# Side-chain requirements of a minibinder against a Roadblock/LAMTOR2 domain protein

The target was a Roadblock/LAMTOR2 domain-containing protein from Gammaproteobacteria, and the sequence used may represent a single domain of it. Its binding site comprised an exposed β-strand, the neighbouring loops and part of a helix. All structures and binding outcomes described here were computed predictions, and none was measured experimentally.

Target sequence: MQLDDLKQKILTIANKEYPGVALIEFEDNKIVSLSEYDIEDVIKALTELQDNAFLINAIRIGTDQTVSFGHLEITAKGRSFLK

Starting minibinder, 82 residues: SVEGVEVEARPPSEYRVTVKLSRAGDYYNLAIIVRRRGEPRPVPFYYRVPEDILVRRLERIEREIERELPGLRIRLRAVRRQ

Here is the predicted structure of the unmutated complex.
């Protein structure tokens, strides 16, 4: 999997807090740490990173299209891929 | 349209809950921030909910939060603009 700039930023934020987690916080309909990106692009990026096991507990999309945000918890796979 | 979301949390001696609702296009952004007495860090729950399902989705959100925080009972009620 190749990482674009957004995915690299997400993993970098998560890795900075390792072994803890980074919070996903909203302000003004934007995710604070990723406010330069459209929320739709962030949702897609979180989903792809999680589906490929670089993150866990970040996002869940229900069948009714409700998006639940968790936190940025990087896996060993994600940490290896950063470097 | 939904103007806000009111909250009741039990037991009130242990929990304080802040609810923030905003609208972005066809979606509501819902933040439910739970603070337990004696805990320095709040527990946030963030949702992006399609406009047309927010009211009925609140019951599921209650159960999801109670699952994550078993000592909490929480009720959420939509406040509609007339």
């Amino acid at each position: 999997m190749q990482l674009d700039d957004l995915k690299q930023k997400i993993l970098t934020i998560a890795n900075k807090e390792y072994p803890g987690v980074a919070l996903i916080e909203f302000e003004d309909n934007k995710i604070v740490s990723l406010s330069e990106y459209d929320i739709e692009d962030v949702i897609k990026a979180l989903t792809e990173l999680q589906d490929n096991a670089f993150l866990i507990n970040a996002i869940r999309i229900g069948t009714d299209q409700t998006v639940s945000f968790g936190h940025l918890e990087i896996t060993a796979k994600g940490r290896s891929f950063l470097k | 349209s939904v103007e806000g979301v009111e909250v009741e949390a039990r037991p009130p001696s242990e929990y304080r809950v802040t609810v923030k609702l905003s609208r972005a296009g066809d979606y509501y952004n819902l933040a439910i921030i739970v603070r337990r007495r004696g805990e320095p860090r709040p527990v946030p729950f963030y949702y992006r909910v399609p406009e047309d399902i927010l009211v009925r989705r609140l019951e599921r959100i209650e159960r999801e939060i109670e699952r994550e925080l078993p000592g909490l009972r929480i009720r959420l009620r939509a406040v509609r603009r007339q």

In the starting model, the binder's fourth strand paired with the target strand through backbone hydrogen bonds, from binder Tyr46 to target Phe69 and from binder Arg48 to target Val67. The binder's second and third strands met the target loop carrying Phe26 and Asn29, while its first helix lay near target Asp64 and Thr66. Each round introduced one or two mutations into the template, meaning the best design up to that point.

## The paired strand and its flanks

Round 1 tested Ser22Ala in the binder's second strand, and predicted binding was essentially unchanged. The serine had formed a hydrogen bond with target Asn29, which alanine only grazed. That bond probably contributed little, as is common where water can satisfy the same polar groups. The starting design remained the template.

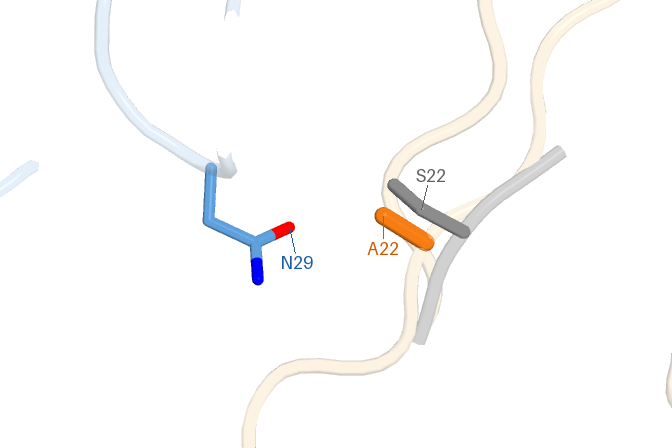
Ser22Ala beside target Asn29, with the old side chain in gray, the new one in orange and the target in blue. The close-ups each come from a single predicted structure, whose polar contacts are dashed; the text goes by what most predictions agree on, which may be fewer bonds.

In round 2, Tyr46Leu in the fourth strand was predicted to improve binding. Tyrosine had rested against target Ile24, Glu25, Phe26 and Phe69. Leucine gave up Glu25 but kept the hydrophobic partners and the backbone bond to Phe69, suggesting that a smaller aliphatic side chain fitted this patch more comfortably. The mutation entered the template.

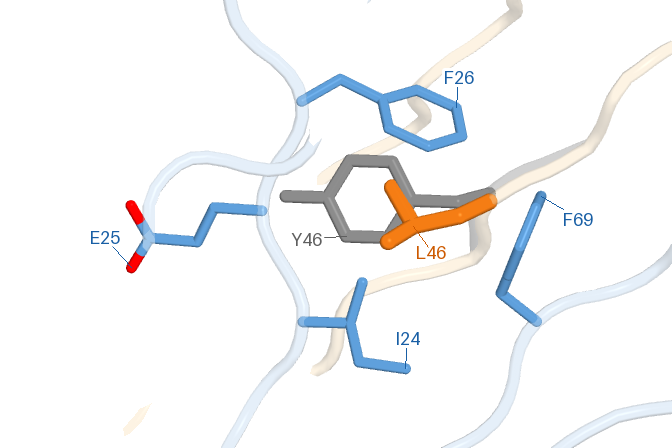
Tyr46Leu with target Ile24, Glu25, Phe26 and Phe69.

Arg57Ala, made in the binder's first helix in round 3, was expected to reduce affinity. Arginine had formed a salt bridge with target Asp64 and had both hydrogen-bonded to and leaned against target Thr66. Alanine scarcely reached Thr66, so the position appeared to need length and polarity to span the gap. Arg57 was retained.

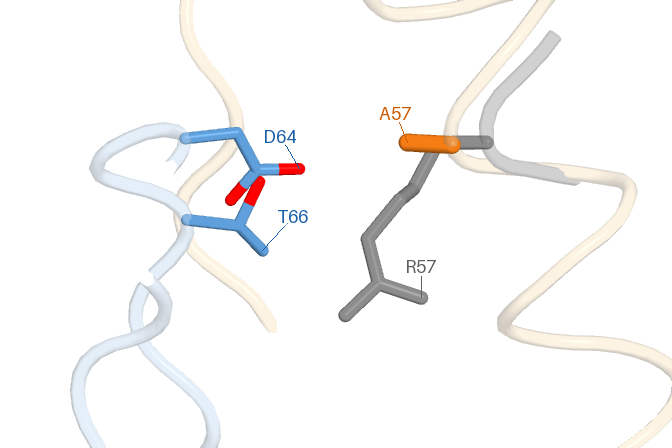
Arg57Ala with target Asp64 and Thr66.

Round 4 combined Gly4Arg in the first strand with Ser22Ala, and the pair was expected to enhance affinity. Neither glycine nor arginine at position 4 made a lasting contact with the target, and Ala22 again lost the hydrogen bond to target Asn29. Binder Arg57 also came near the like charge of target Arg60. These contacts did not explain the gain. Replacing glycine may have steadied the strand, but Gly4Arg was never tested alone. Both mutations were carried forward.

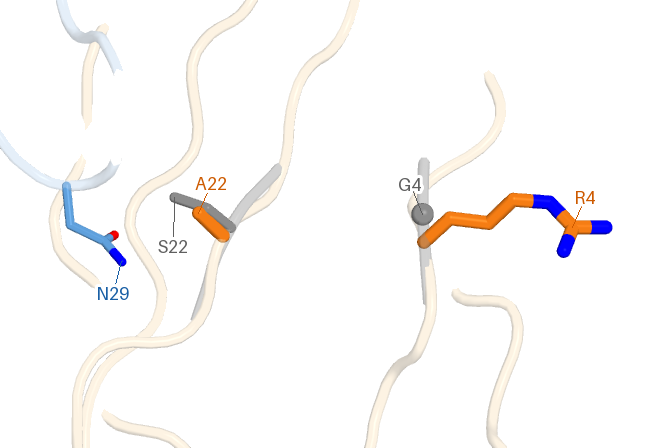
Gly4Arg and Ser22Ala, shown with target Asn29.

## Side chains along the fourth strand

Leu46Met, in round 5, left predicted affinity about the same. Methionine kept target Phe26 and Phe69, including the backbone bond, and exchanged target Ile24 for Glu25, while binder Pro44 gained contact with target Leu23. A flexible nonpolar chain thus seemed an adequate substitute, but without an advantage it did not displace leucine from the template.

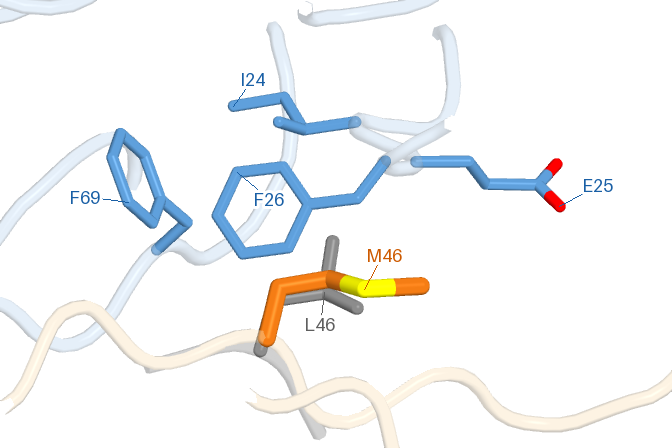
Leu46Met with target Ile24, Glu25, Phe26 and Phe69.

Round 6 introduced Leu46Phe, which was predicted to impair binding. Phenylalanine preserved all of leucine's contacts and added target Glu25, as the original tyrosine had done. Since methionine also touched Glu25 without penalty, that contact was an unlikely cause. More plausibly, a rigid aromatic ring fitted less well beside target Phe26 and Phe69. Leu46 stayed.

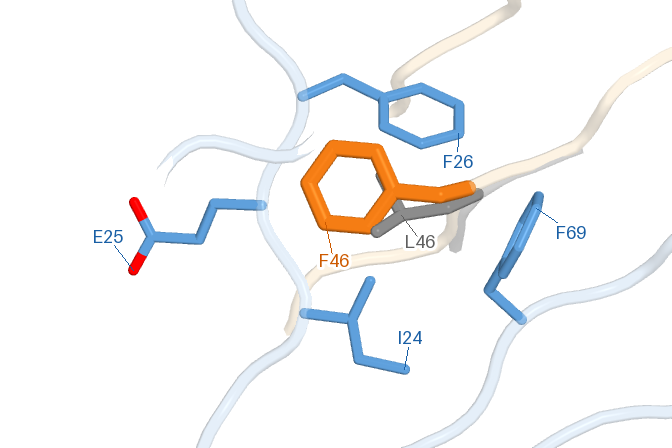
Leu46Phe with target Ile24, Glu25, Phe26 and Phe69.

At the next position along the strand, Tyr47Val in round 7 was expected to reduce affinity sharply. Tyrosine had lain against target Ser68, whereas valine only brushed target Phe26, Thr66, Val67 and Ser68. The hydrogen bond between binder Asn29 and target Asn29 disappeared, as did the salt bridge from binder Glu64 to target Arg60. Valine generally suits β-strands, so these wider losses suggested that the larger tyrosine helped to seat the binder. The variant was discarded.

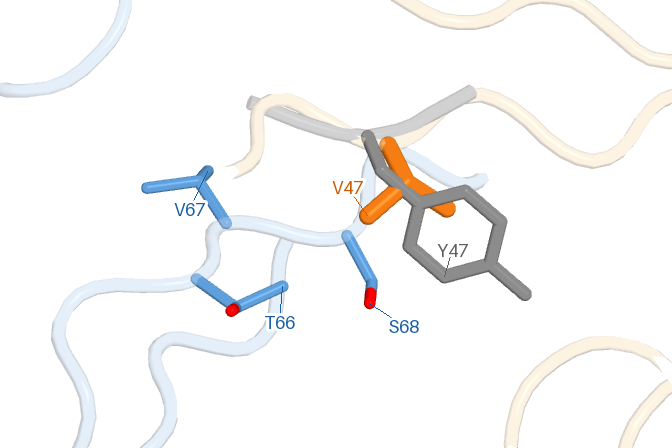
Tyr47Val with target Thr66, Val67 and Ser68.

Round 8 paired Arg48Trp with Glu64Ala in the first helix, a combination predicted to impair binding severely. Arg48 had formed a salt bridge with target Glu40 and lain against target Ile43 and Val67. Tryptophan kept the backbone bond and spread onto target Ile39 and Phe69, but could not pair with the charge of Glu40. Ala64 lost the salt bridge to target Arg60, and hydrogen bonds around target Asn29 were rearranged. The added nonpolar contact apparently failed to offset the lost charge pairs, although the effects of the two mutations could not be separated. Neither was kept.

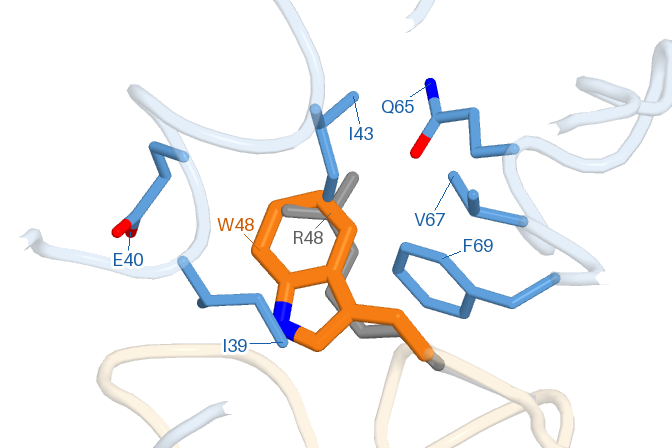
Arg48Trp with target Ile39, Glu40, Ile43, Gln65, Val67 and Phe69.

In round 9, Ala31Ser in the third strand and Leu46Ala together had no appreciable effect on predicted binding. Ala46 lost target Ile24 but still met Phe26 and Phe69 and kept the backbone bond, while Ser31 engaged target Phe26 more closely than alanine had. Binder Pro44 gained target Leu23 and Glu25, and binder Ala24 lost target Asn29. The new contacts may have compensated for the shorter side chain at position 46. The template was unchanged.

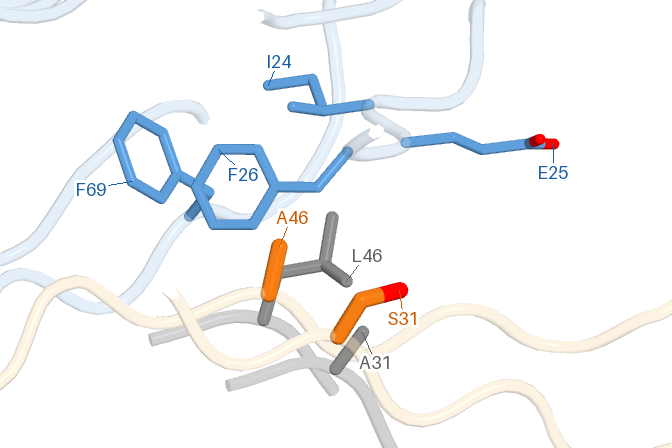
Ala31Ser and Leu46Ala with target Ile24, Glu25, Phe26 and Phe69.

Tyr47Ala, in round 10, was expected to reduce affinity greatly. With the ring that had covered target Ser68 removed, the binder could not be placed reliably, so no new contacts could be assigned. This was consistent with a role for Tyr47 in supporting the interface, and the tyrosine was retained.

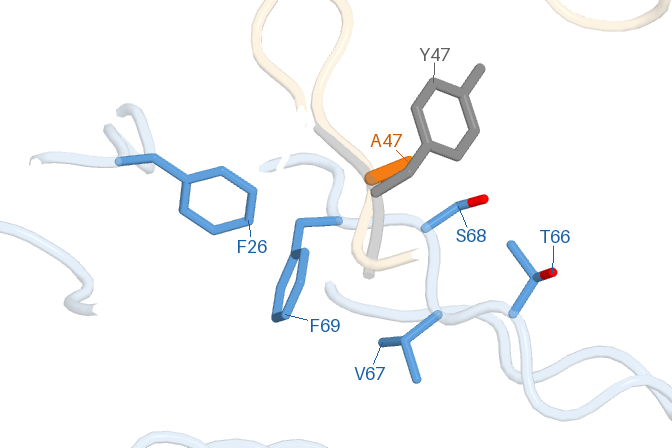
Tyr47Ala with target Phe26, Thr66, Val67, Ser68 and Phe69.

Round 11 tested Tyr47Asn, and this too was predicted to impair binding strongly. Asparagine formed a hydrogen bond with target Ser68 in place of tyrosine's packing, while binder Arg57 lost its hydrogen bond to target Thr66. A small polar group seemed a poor replacement for the broad surface of the ring, and the mutation was rejected.

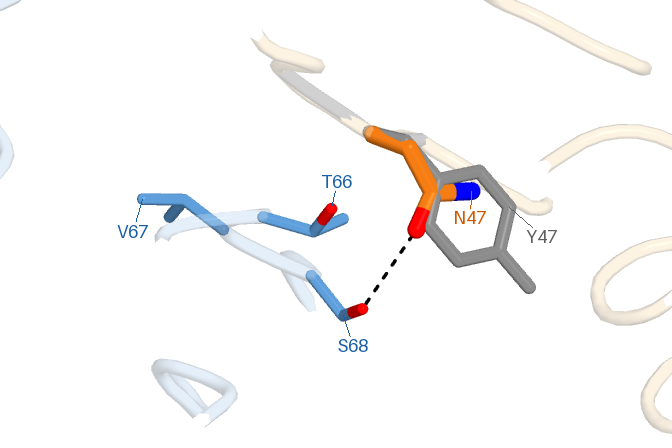
Tyr47Asn with target Thr66, Val67 and Ser68.

Leu30Val in the third strand and Arg48Leu, combined in round 12, were expected to reduce affinity. Position 30 made only marginal contact with target Phe26 in either form. Leu48 kept the backbone bond and lay against target Ile39, Val67 and Phe69, but lost Ile43 and the salt bridge to Glu40. The missing charge pair was a plausible cause, though an effect of Val30 on the binder's fold could not be excluded. The template kept both original residues.

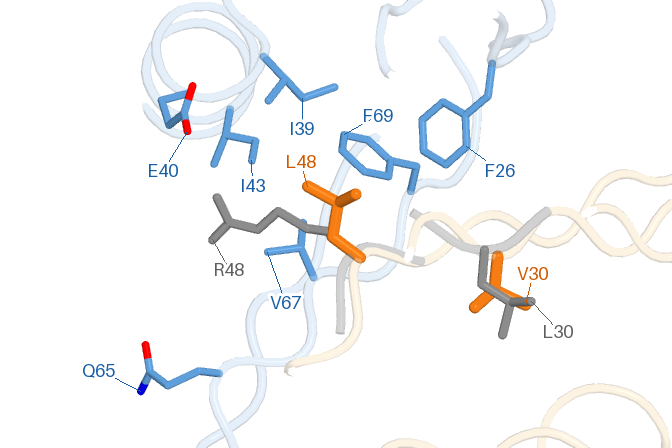
Leu30Val and Arg48Leu with target Phe26, Ile39, Glu40, Ile43, Gln65, Val67 and Phe69.

In round 13, Arg48Gly alone was predicted to impair binding severely, and no reliable bound arrangement emerged. Glycine removed the side chain that had reached target Glu40, Ile43 and Val67. Its flexibility may also have loosened the strand exactly where the backbone bonded to Val67. Arg48 was retained.

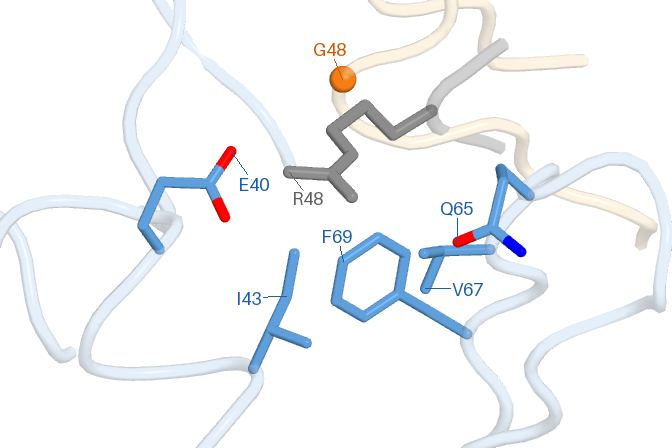
Arg48Gly laid onto the earlier design's pose, with target Glu40, Ile43, Gln65, Val67 and Phe69.

Round 14 introduced Tyr47Glu, which was expected to reduce affinity by a wide margin. Glutamate kept contact with target Ser68, added a hydrogen bond to it and reached target Thr66. However, binder Arg57 lost both its salt bridge to target Asp64 and its hydrogen bond to Thr66. As with valine and asparagine, replacing the ring appeared to disturb contacts elsewhere, and here the new negative charge may also have competed for Arg57. The variant was set aside.

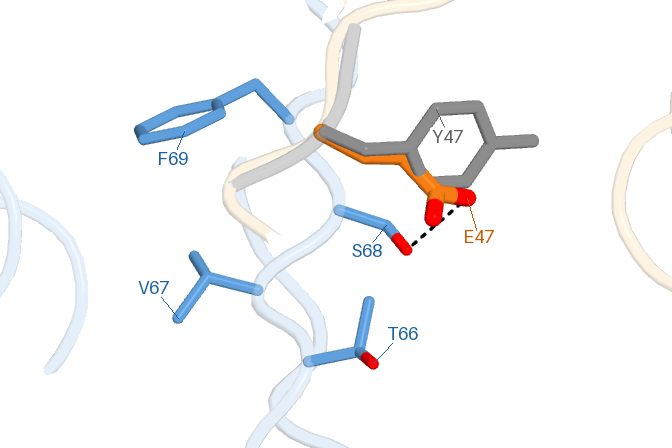
Tyr47Glu with target Thr66, Val67, Ser68 and Phe69.

Val49His, in round 15, was predicted to impair binding greatly. Valine had only skimmed target Thr66, yet the histidine variant gave no dependable model of the complex. Direct contacts therefore explained little. A larger polar side chain may have disrupted the strand or its packing within the binder, and Val49 stayed in the template.

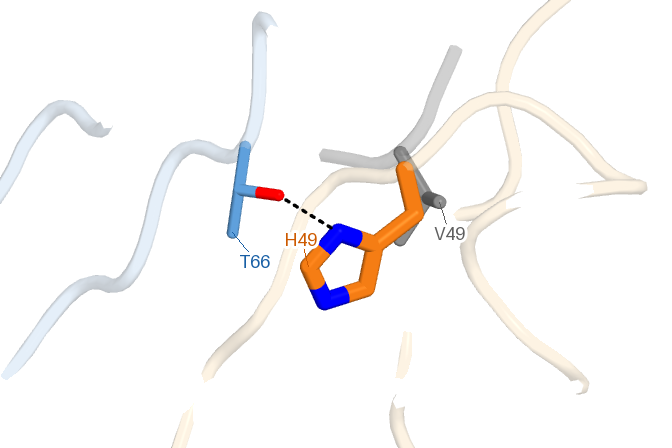
Val49His with target Thr66.

## The second strand and the target loop

Round 16 placed Ala24Asp in the second strand, a mutation expected to enhance affinity substantially. Aspartate rested against target Asn29, as alanine had, with no new hydrogen bond or salt bridge. Elsewhere, binder Pro44 gained target Leu23 and binder Leu46 gained target Glu25, while binder Arg48 lost target Ile43. A polar side chain may have suited the surroundings of target Asn29 and shifted the binder along the loop, but the contacts did not account for the size of the gain. This variant became the template.

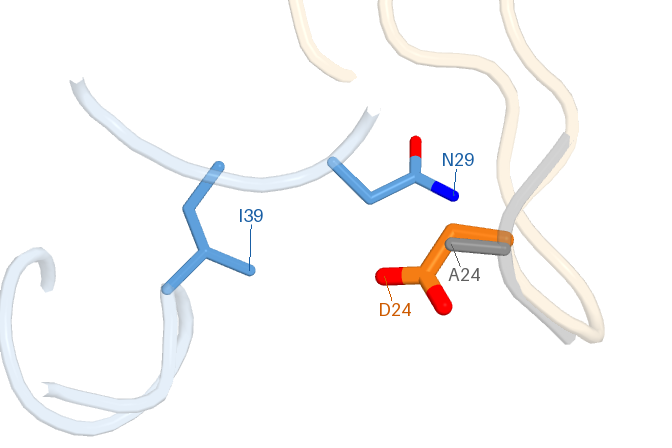
Ala24Asp with target Asn29 and Ile39.

In round 17, Arg23Asn together with Leu46Tyr was predicted to impair binding markedly. Asn23 preserved arginine's backbone hydrogen bond to target Asn29, and Tyr46 touched the same target residues as leucine. Binder Pro44 lost target Leu23, while binder Arg48 gained target Ile39. The result agreed with the earlier disadvantage of aromatic residues at position 46, but the loss of Arg23 could also have contributed. Neither mutation was adopted.

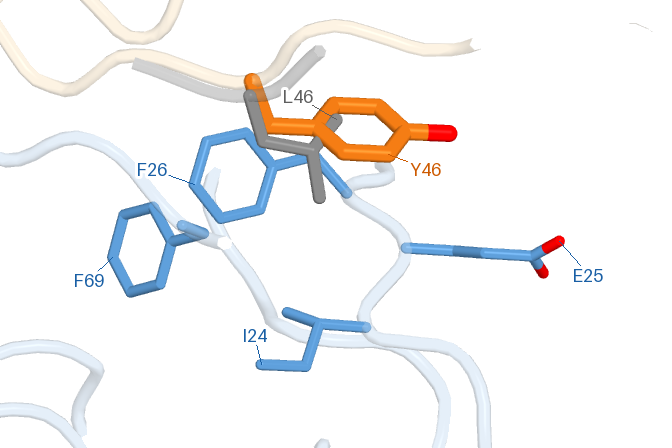
Leu46Tyr with target Ile24, Glu25, Phe26 and Phe69.

## The interface as a whole

The best design was that of round 16, which carried Gly4Arg, Ser22Ala, Ala24Asp and Tyr46Leu and was predicted to bind far better than the starting design.

Final sequence: SVERVEVEARPPSEYRVTVKLARDGDYYNLAIIVRRRGEPRPVPFLYRVPEDILVRRLERIEREIERELPGLRIRLRAVRRQ

Its interface was modelled with confidence and preserved the original strand pairing. On one side, binder Arg41, Pro42 and Pro44 gathered around target Leu23, with Arg41 also hydrogen-bonding to the backbone of target Val21. On the other, binder Pro50 and Ile53 rested against target Gln65 and Asp64, respectively.

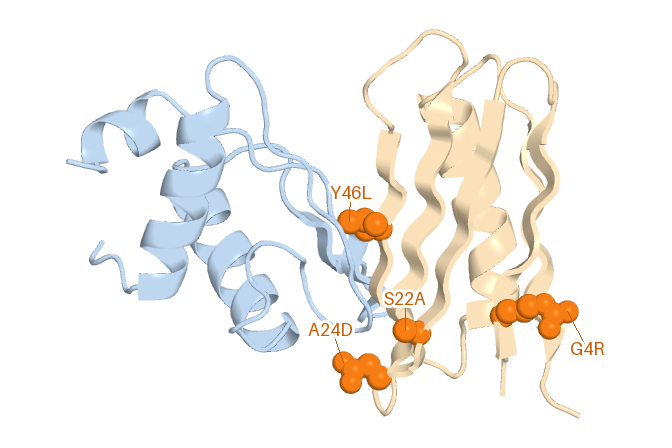
The final complex, with the target in pale blue, the binder in pale orange and side chains that differ from the start as orange spheres.

Overall, the predictions favored a binder strand paired with target Val67 and Phe69, with binder positions 46 to 49 at the centre of the interface. Position 46 was best served by a non-aromatic hydrophobic residue such as leucine or methionine. Position 47 called for tyrosine over target Ser68, position 48 for arginine within reach of target Glu40, and position 49 for valine rather than histidine. On the flanks, the predictions favored binder Arg57 against target Asp64 and Thr66, and binder Asp24 beside target Asn29, whereas the hydroxyl of binder Ser22 was dispensable.

The same predictions argued against aromatic rings at position 46, smaller or acidic replacements for Tyr47, and shortening Arg57 to alanine. Every variant lacking Arg48 also fared worse. An added hydrogen bond or a broader hydrophobic contact did not improve predicted binding when it came at the expense of the tyrosine or of the charge pair with target Glu40.